The target was a bacterial flavodoxin, with the sequence: MKTATVYYSYTGTTEKFVNEIKSRLNCDVIEIKPEKDIKGKGFKSLIAGGFKAMMKSSPQLMPYEFKADNYDLIIFASPVWAGAYAPAFRTFFKKEVIKNKKVSYLFTHRGGKGKTEKRFEEALAGNKILPGCDINAKNNDKENFLKLAEWIKSTVEG

The starting design was a helical minibinder of 63 residues: DEDPEEAARLYKRMVKGENPDENYEKMKEIVKGFDLDQIDKVIDLLPEKERNLFWAQAEIIAQ

In silico complex, binder last:
Amino acid sequence: MKTATVYYSYTGTTEKFVNEIKSRLNCDVIEIKPEKDIKGKGFKSLIAGGFKAMMKSSPQLMPYEFKADNYDLIIFASPVWAGAYAPAFRTFFKKEVIKNKKVSYLFTHRGGKGKTEKRFEEALAGNKILPGCDINAKNNDKENFLKLAEWIKSTVEG
Amino acid sequence: DEDPEEAARLYKRMVKGENPDENYEKMKEIVKGFDLDQIDKVIDLLPEKERNLFWAQAEIIAQ
């Protein structure tokens, strides 16, 4: 089974858990990044009343290499922002046709995941959606890595 | 002490677009010294939709 992990990470927290996935699972890892650099100013604009518009945006992405046909399973990893996955994935899902695949997800949060799972399921209709993994950063890293390891074993490899 | 309450208030004003640069710098100075318990206190004072973006900013400030 060929597997890809496609991820967006803002502060490195999501990337840390993606690196743990890579250490346990033979998968290609693809980072998606908005073309506009996320600097302190970019984050302030996100907060300062542009937040709702930004979360509905589809930002241009830096070049990446991904062909859905190469994979049987695709894992999507994102921080949770405003009860949703990051806007970079809105662009990715518009550009990439993903159907008839197994898909799963890893979501990182500290303040709750809201409706992010439902929004993921809506975006990936036409695929077999496996149980995902949510990482609550209030838990220590050892607990979170154990949860991730159990998810890989039971869901990804099971 | 009222420091987590003040940080939450400043963050909420930023979200409304009220003097965002000034309020960000004030919040940043307060949050710089926070431990995780203080960060969690701020998170608990925020509406659910605002919590994770505050946390992302707190991580940047701590780096």

The site combined a hydrophobic stretch of the target (F43, I47 and F51) with loops around Y10, W81 and R110. The binder laid its fourth helix across it, with L53 against target F51 and W81, N52 hydrogen-bonded to the target backbone from R110 to G112, and E59 to target T11 and T13. Its first two helices met target K44, I47 and A48, and its third formed salt bridges with target R110 and K138. All structures and binding outcomes described here were computed, not measured.

## Mutant 1: position 49

After K to L at position 49, the modelled interface was plausibly more stable, and this mutant became the incumbent, the best design so far. Both side chains rested against target A82, whose methyl group probably suited leucine better than a charged lysine. The gain came although binder M14 lost target I47 and binder E25 lost its salt bridge to target K44.

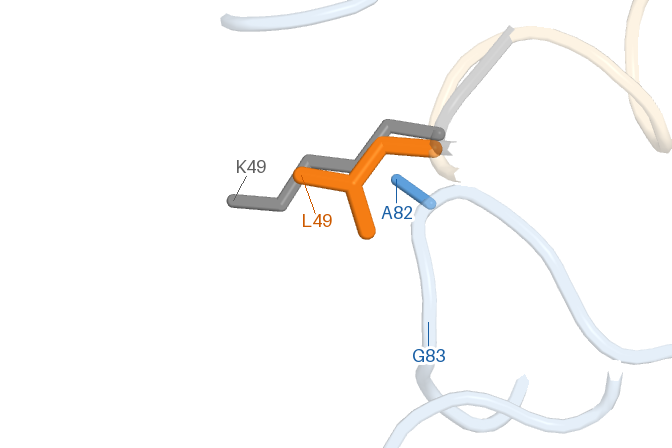
K to L at position 49 is shown near target A82 and G83, with the old side chain gray, the new one orange and the target's residues blue. Only one of the repeated predictions is pictured each time, with dashes for its possible hydrogen bonds; the description keeps to bonds found in a majority of the models.

## Mutant 2: positions 24 and 60

Y to A at position 24 and I to M at position 60 were predicted to make the design bind far worse. Binder Y24 had touched target L46, and binder I60 target Y10 and T11. The mutant could not be placed reliably, so the lost ring and the more flexible methionine both remained possible causes.

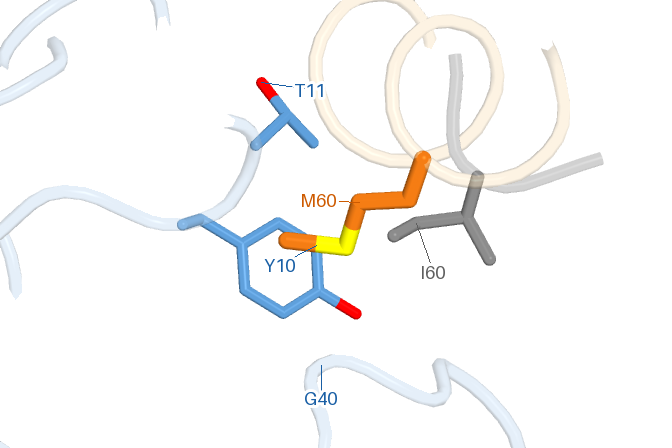
I to M at position 60 is overlaid on the earlier pose, near target Y10, T11 and G40.

## Mutant 3: positions 11, 36 and 49

Here Y to M at position 11, L to F at position 36 and L to E at position 49 sharply lowered predicted binding, leaving no dependable pose. Of the binder residues replaced, only L49 had made a firm contact, with target A82. Putting a charge back there may have hurt, but that substitution was not isolated.

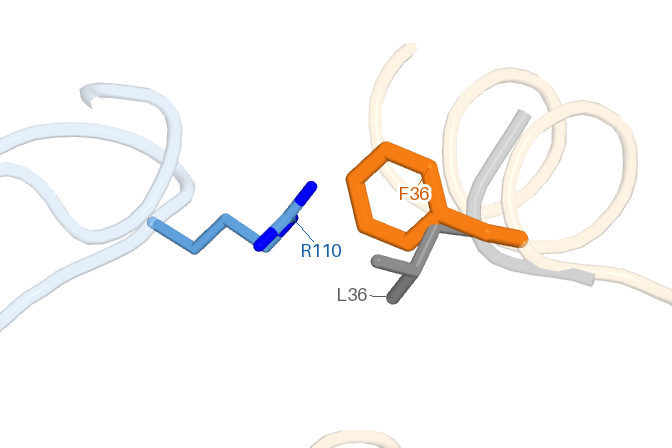
L to F at position 36 is overlaid on the earlier pose, near target R110.

## Mutant 4: positions 11 and 48

With Y to N at position 11 and E to R at position 48 in place, the binder fell far short of the incumbent in predicted binding, and its placement became uncertain. Binder Y11 had made no consistent contact, and E48 had only grazed target G111 to G114, so the contacts did not explain the loss.

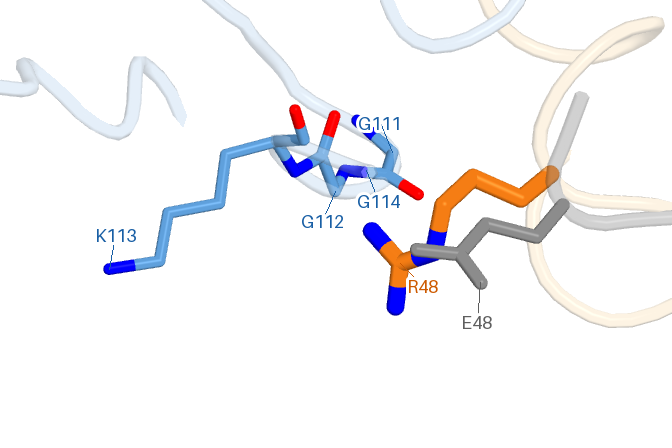
E to R at position 48 is overlaid on the earlier pose, beside target G111 to G114.

## Mutant 5: positions 24, 53 and 59

Y to M at position 24, L to Y at position 53 and E to H at position 59 were together expected to be highly detrimental to binding. Binder Y24 had met target L46, binder L53 had nestled among target F51, M54 and W81, and binder E59 had hydrogen-bonded to target T11. No credible complex emerged, and disturbing any of these could have contributed.

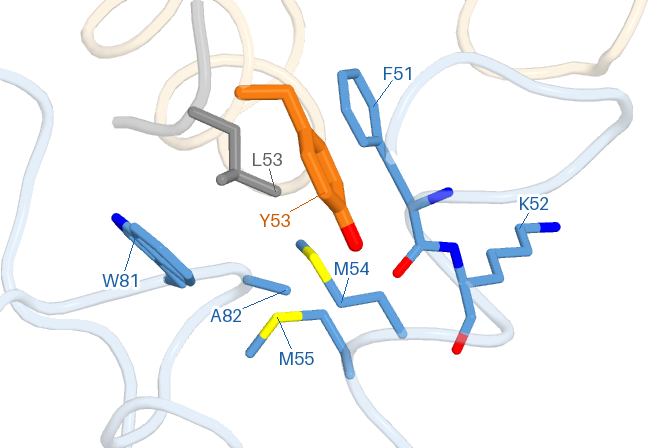
L to Y at position 53 is overlaid on the earlier pose, near target F51, M54 and W81.

## Mutant 6: positions 11, 18 and 29

After Y to F at position 11, E to I at position 18 and E to A at position 29, the interface was predicted to be far less stable, with no well-defined arrangement. None of these binder positions had steadily touched the target. Removing two glutamates might have acted through overall charge or folding, but the contacts offered no explanation.

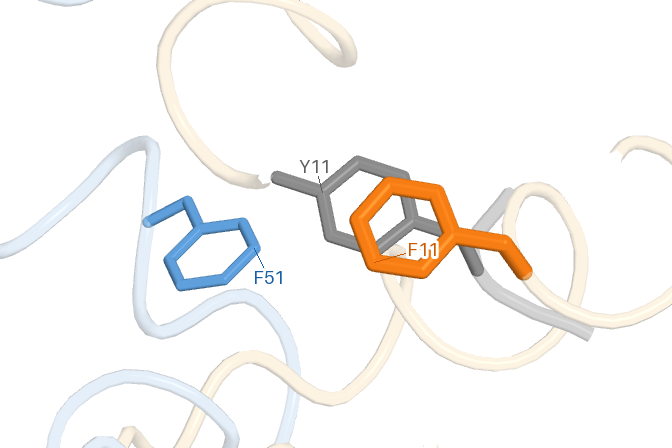
Y to F at position 11 is overlaid on the earlier pose, near target F51.

## Mutant 7: positions 17 and 53

G to L at position 17 and L to F at position 53 made predicted binding far worse and left the pose unresolved. Binder G17 had brushed target A48, while binder L53 had sat against target F51, M54 and W81. The binder's loop may have needed glycine's flexibility, or the new ring may have fitted poorly.

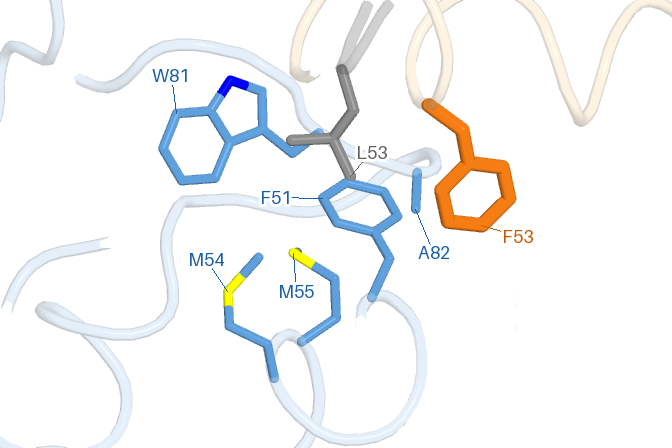
L to F at position 53 is shown with target F51, M54 and W81.

## Mutant 8: positions 11, 53 and 63

Here Y to F at position 11, L to Y at position 53 and Q to R at position 63 kept predicted binding about steady, and the incumbent stayed. Binder F11 reached target I47, binder Y53 added target F43 and A82 to leucine's partners, and binder R63 hydrogen-bonded to the target T11 backbone. The extra contacts brought no net benefit, but tyrosine at 53 was evidently tolerable in this company.

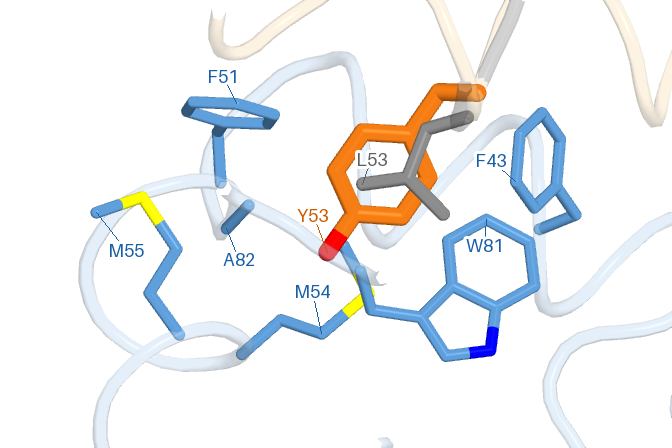
L to Y at position 53 is shown among target F43, F51, M54, W81 and A82.

## Mutant 9: position 56

With A to S at position 56 in place, the binder was predicted to underperform the incumbent by a wide margin and had no reliable pose. Its A56 methyl group had lain against target Y10. Serine probably brought a hydroxyl into a snug, nonpolar contact, and it also favors helices less than alanine does.

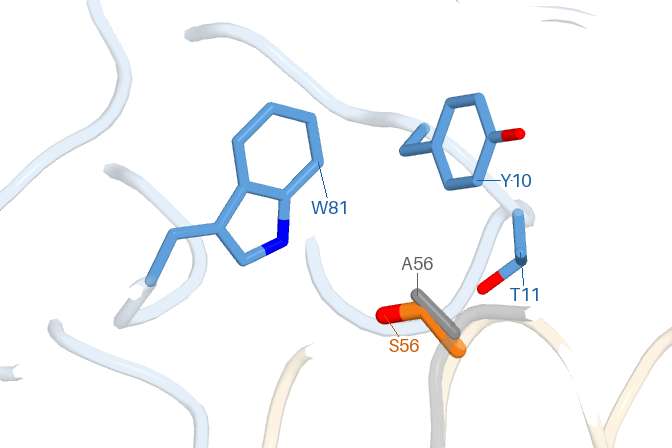
A to S at position 56 is shown with target Y10, T11 and W81.

## Mutant 10: position 60

I to E at position 60 was, relative to the incumbent, predicted to be detrimental to binding. Isoleucine had leaned on target Y10 and T11; glutamate touched target Y10 and K39 and hydrogen-bonded to Y10 and the G40 backbone. Binder Q63 also bonded to the target T11 backbone. In this background, the new bonds may not have repaid the cost of stripping water from a carboxylate.

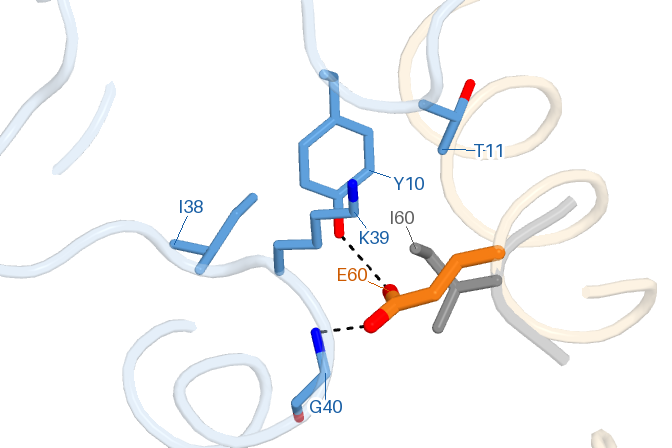
I to E at position 60 is shown with target Y10, T11, K39 and G40.

## Mutant 11: position 53

The modelled interface after L to N at position 53 was plausibly less stable. Asparagine kept target F51 and hydrogen-bonded to the target A82 backbone, but gave up target M54 and W81. Neighboring contacts also shifted, with binder L49 leaving target A82 and binder A56 leaving target Y10. A small polar amide seemed a poor replacement for leucine on this hydrophobic patch.

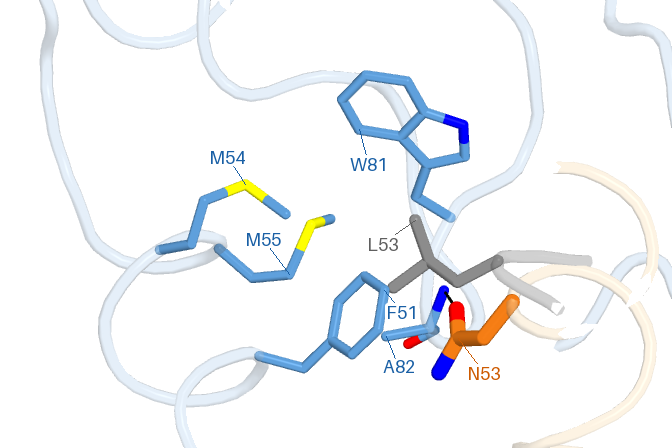
L to N at position 53 is shown with target F51, M54, W81 and A82.

## Mutant 12: positions 49, 51 and 56

L to F at position 49, R to E at position 51 and A to V at position 56 were computed to make the design bind far worse. The original residues had met target A82, G111 and Y10, respectively. Without a trustworthy pose, crowding by the larger side chains could not be distinguished from an effect of the charge reversal.

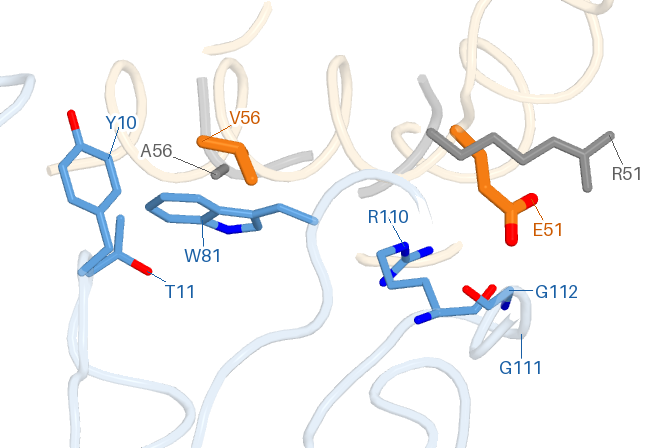
A to V at position 56 and R to E at position 51 are shown with target Y10, W81 and G111.

## Mutant 13: positions 11, 16 and 60

Here Y to F at position 11, K to R at position 16 and I to E at position 60 greatly raised predicted binding, and all three passed into a new incumbent. Binder F11 gained target I47, and binder E60 again hydrogen-bonded to target Y10 and the G40 backbone. Binder A56 gained target F43, while binder D44 lost its salt bridge to target K138.

Because E60 alone had been unfavorable, the gain depended on one or both of its companions. The hydrophobic contact of F11 was the more visible candidate, since R16 made no lasting contact, but neither was tested alone.

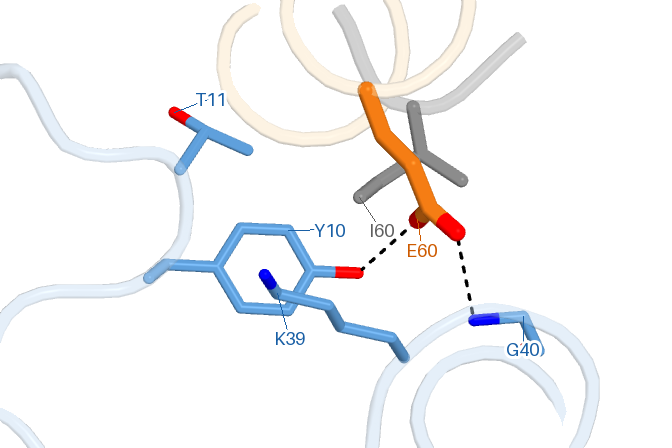
I to E at position 60 is shown beside target Y10, T11, K39 and G40.

## Mutant 14: positions 44 and 57

With D to S at position 44 and Q to M at position 57 in place, the binder outperformed the incumbent in predicted binding and replaced it. Binder Q57 had touched target F43 and hydrogen-bonded to Y10; methionine gave up that bond and lay along target F43, K44 and I47. Binder S44 lost aspartate's glancing contact with target K138, and binder M14 gained a backbone hydrogen bond to target G49. Broader nonpolar packing plausibly helped, although the two substitutions were not separated.

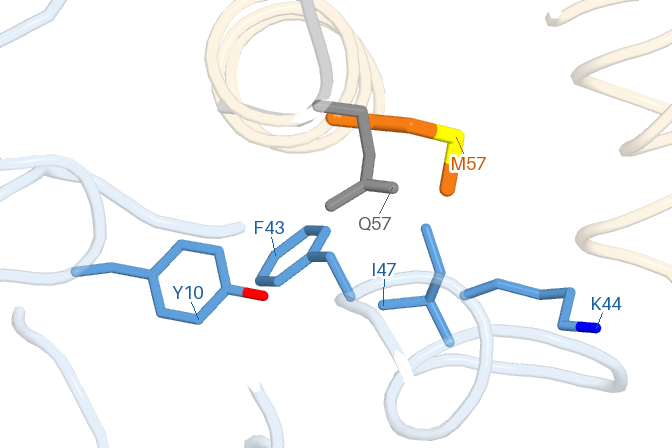
Q to M at position 57 is shown with target Y10, F43, K44 and I47.

## Mutant 15: position 59

E to S at position 59 was expected to be detrimental to binding relative to the new incumbent. Serine still touched target T11 but lost glutamate's hydrogen bonds to T11 and T13, probably because it was too short. Farther away, binder M14 and V15 lost their backbone bonds to target G49.

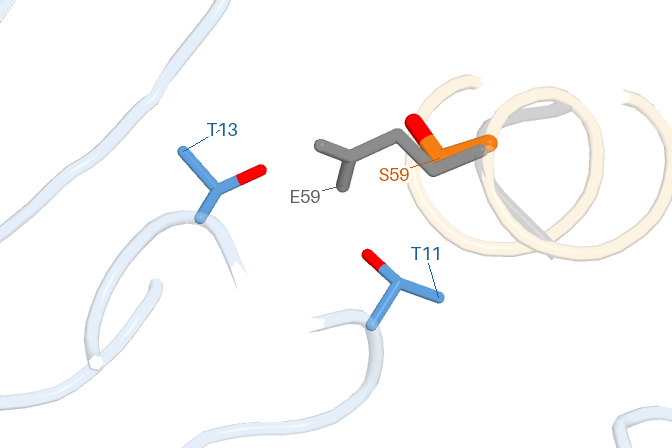
E to S at position 59 is shown with target T11 and T13.

## Mutant 16: positions 15 and 55

After V to I at position 15 and W to Y at position 55, the computed interface was plausibly less stable. Binder Y55 kept tryptophan's partners, target R110 and A137. Binder I15 kept target F51 and added I47, but lacked valine's backbone bonds to target G49 and G50, and binder F11 lost target I47. Extra bulk may have displaced the first helix, though the smaller ring at 55 could also have mattered.

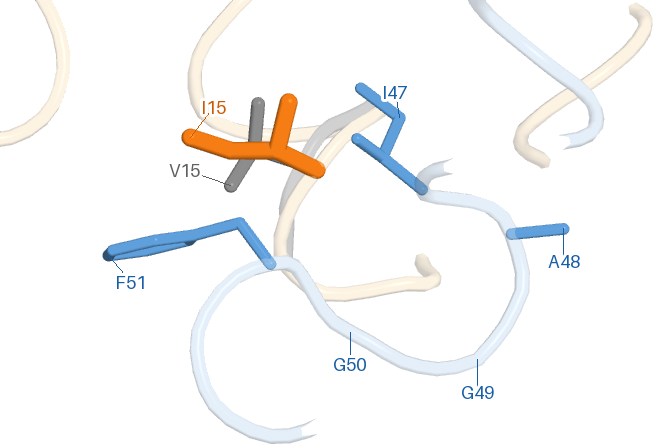
V to I at position 15 is shown beside target I47 to F51.

## Mutant 17: position 20

P to Y at position 20 was predicted to make the design bind worse. Proline had only skimmed target A48, whereas tyrosine lay against target K44, I47 and A48 and hydrogen-bonded to the K44 backbone. However, binder F11 moved from target I47 to F43, and binder M14 and V15 lost their backbone bonds to target G49. Accommodating the ring apparently cost more than it gained.

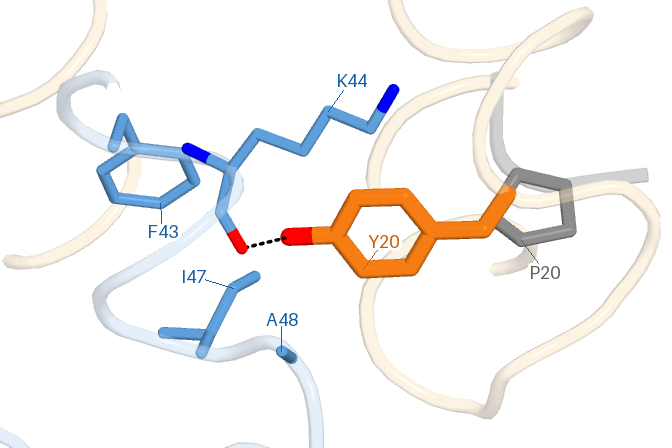
P to Y at position 20 is shown with target F43, K44, I47 and A48.

## The design and its interface

The best design was mutant 14, which carried F11, R16, S44, L49, M57 and E60. It was predicted to bind far better than the starting design, through a confidently modelled interface.

Its sequence was: DEDPEEAARLFKRMVRGENPDENYEKMKEIVKGFDLDQIDKVISLLPELERNLFWAMAEEIAQ

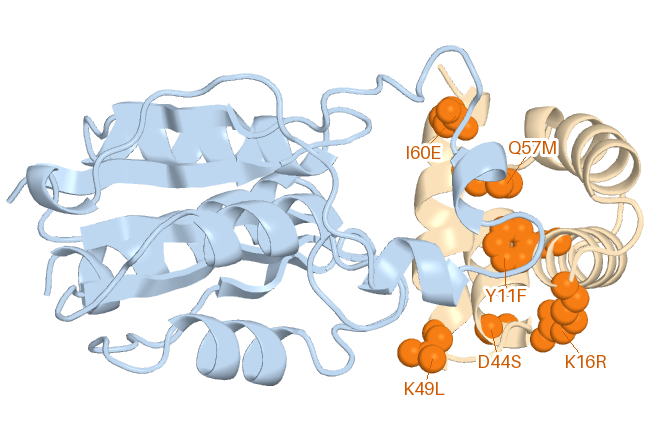
The whole final complex is shown with the target pale blue, the binder pale orange and the side chains that differ from the start as orange spheres.

The predictions favored a fourth helix with a nonpolar center: leucine at 49 against target F51 and A82, leucine at 53 among target F43, I47, F51 and W81, a small alanine at 56, and methionine at 57 along target F43 and I47. Polar anchors flanked it. Binder N52, never varied, held the target backbone from R110 to G112, and a long glutamate at 59 reached target T11 and T13. Glutamate at 60 bonded to target Y10 but was favored only alongside binder F11 and R16. In the first helix, the preferred arrangement put F11 on target I47 and paired the backbone of binder M14 and V15 with target G49 and G50.

The predictions disfavored small polar residues at 53 and 56, a short side chain at 59 and a bulky ring at 20. Additional contacts were no guarantee of improvement, particularly when they came at the expense of that backbone pairing.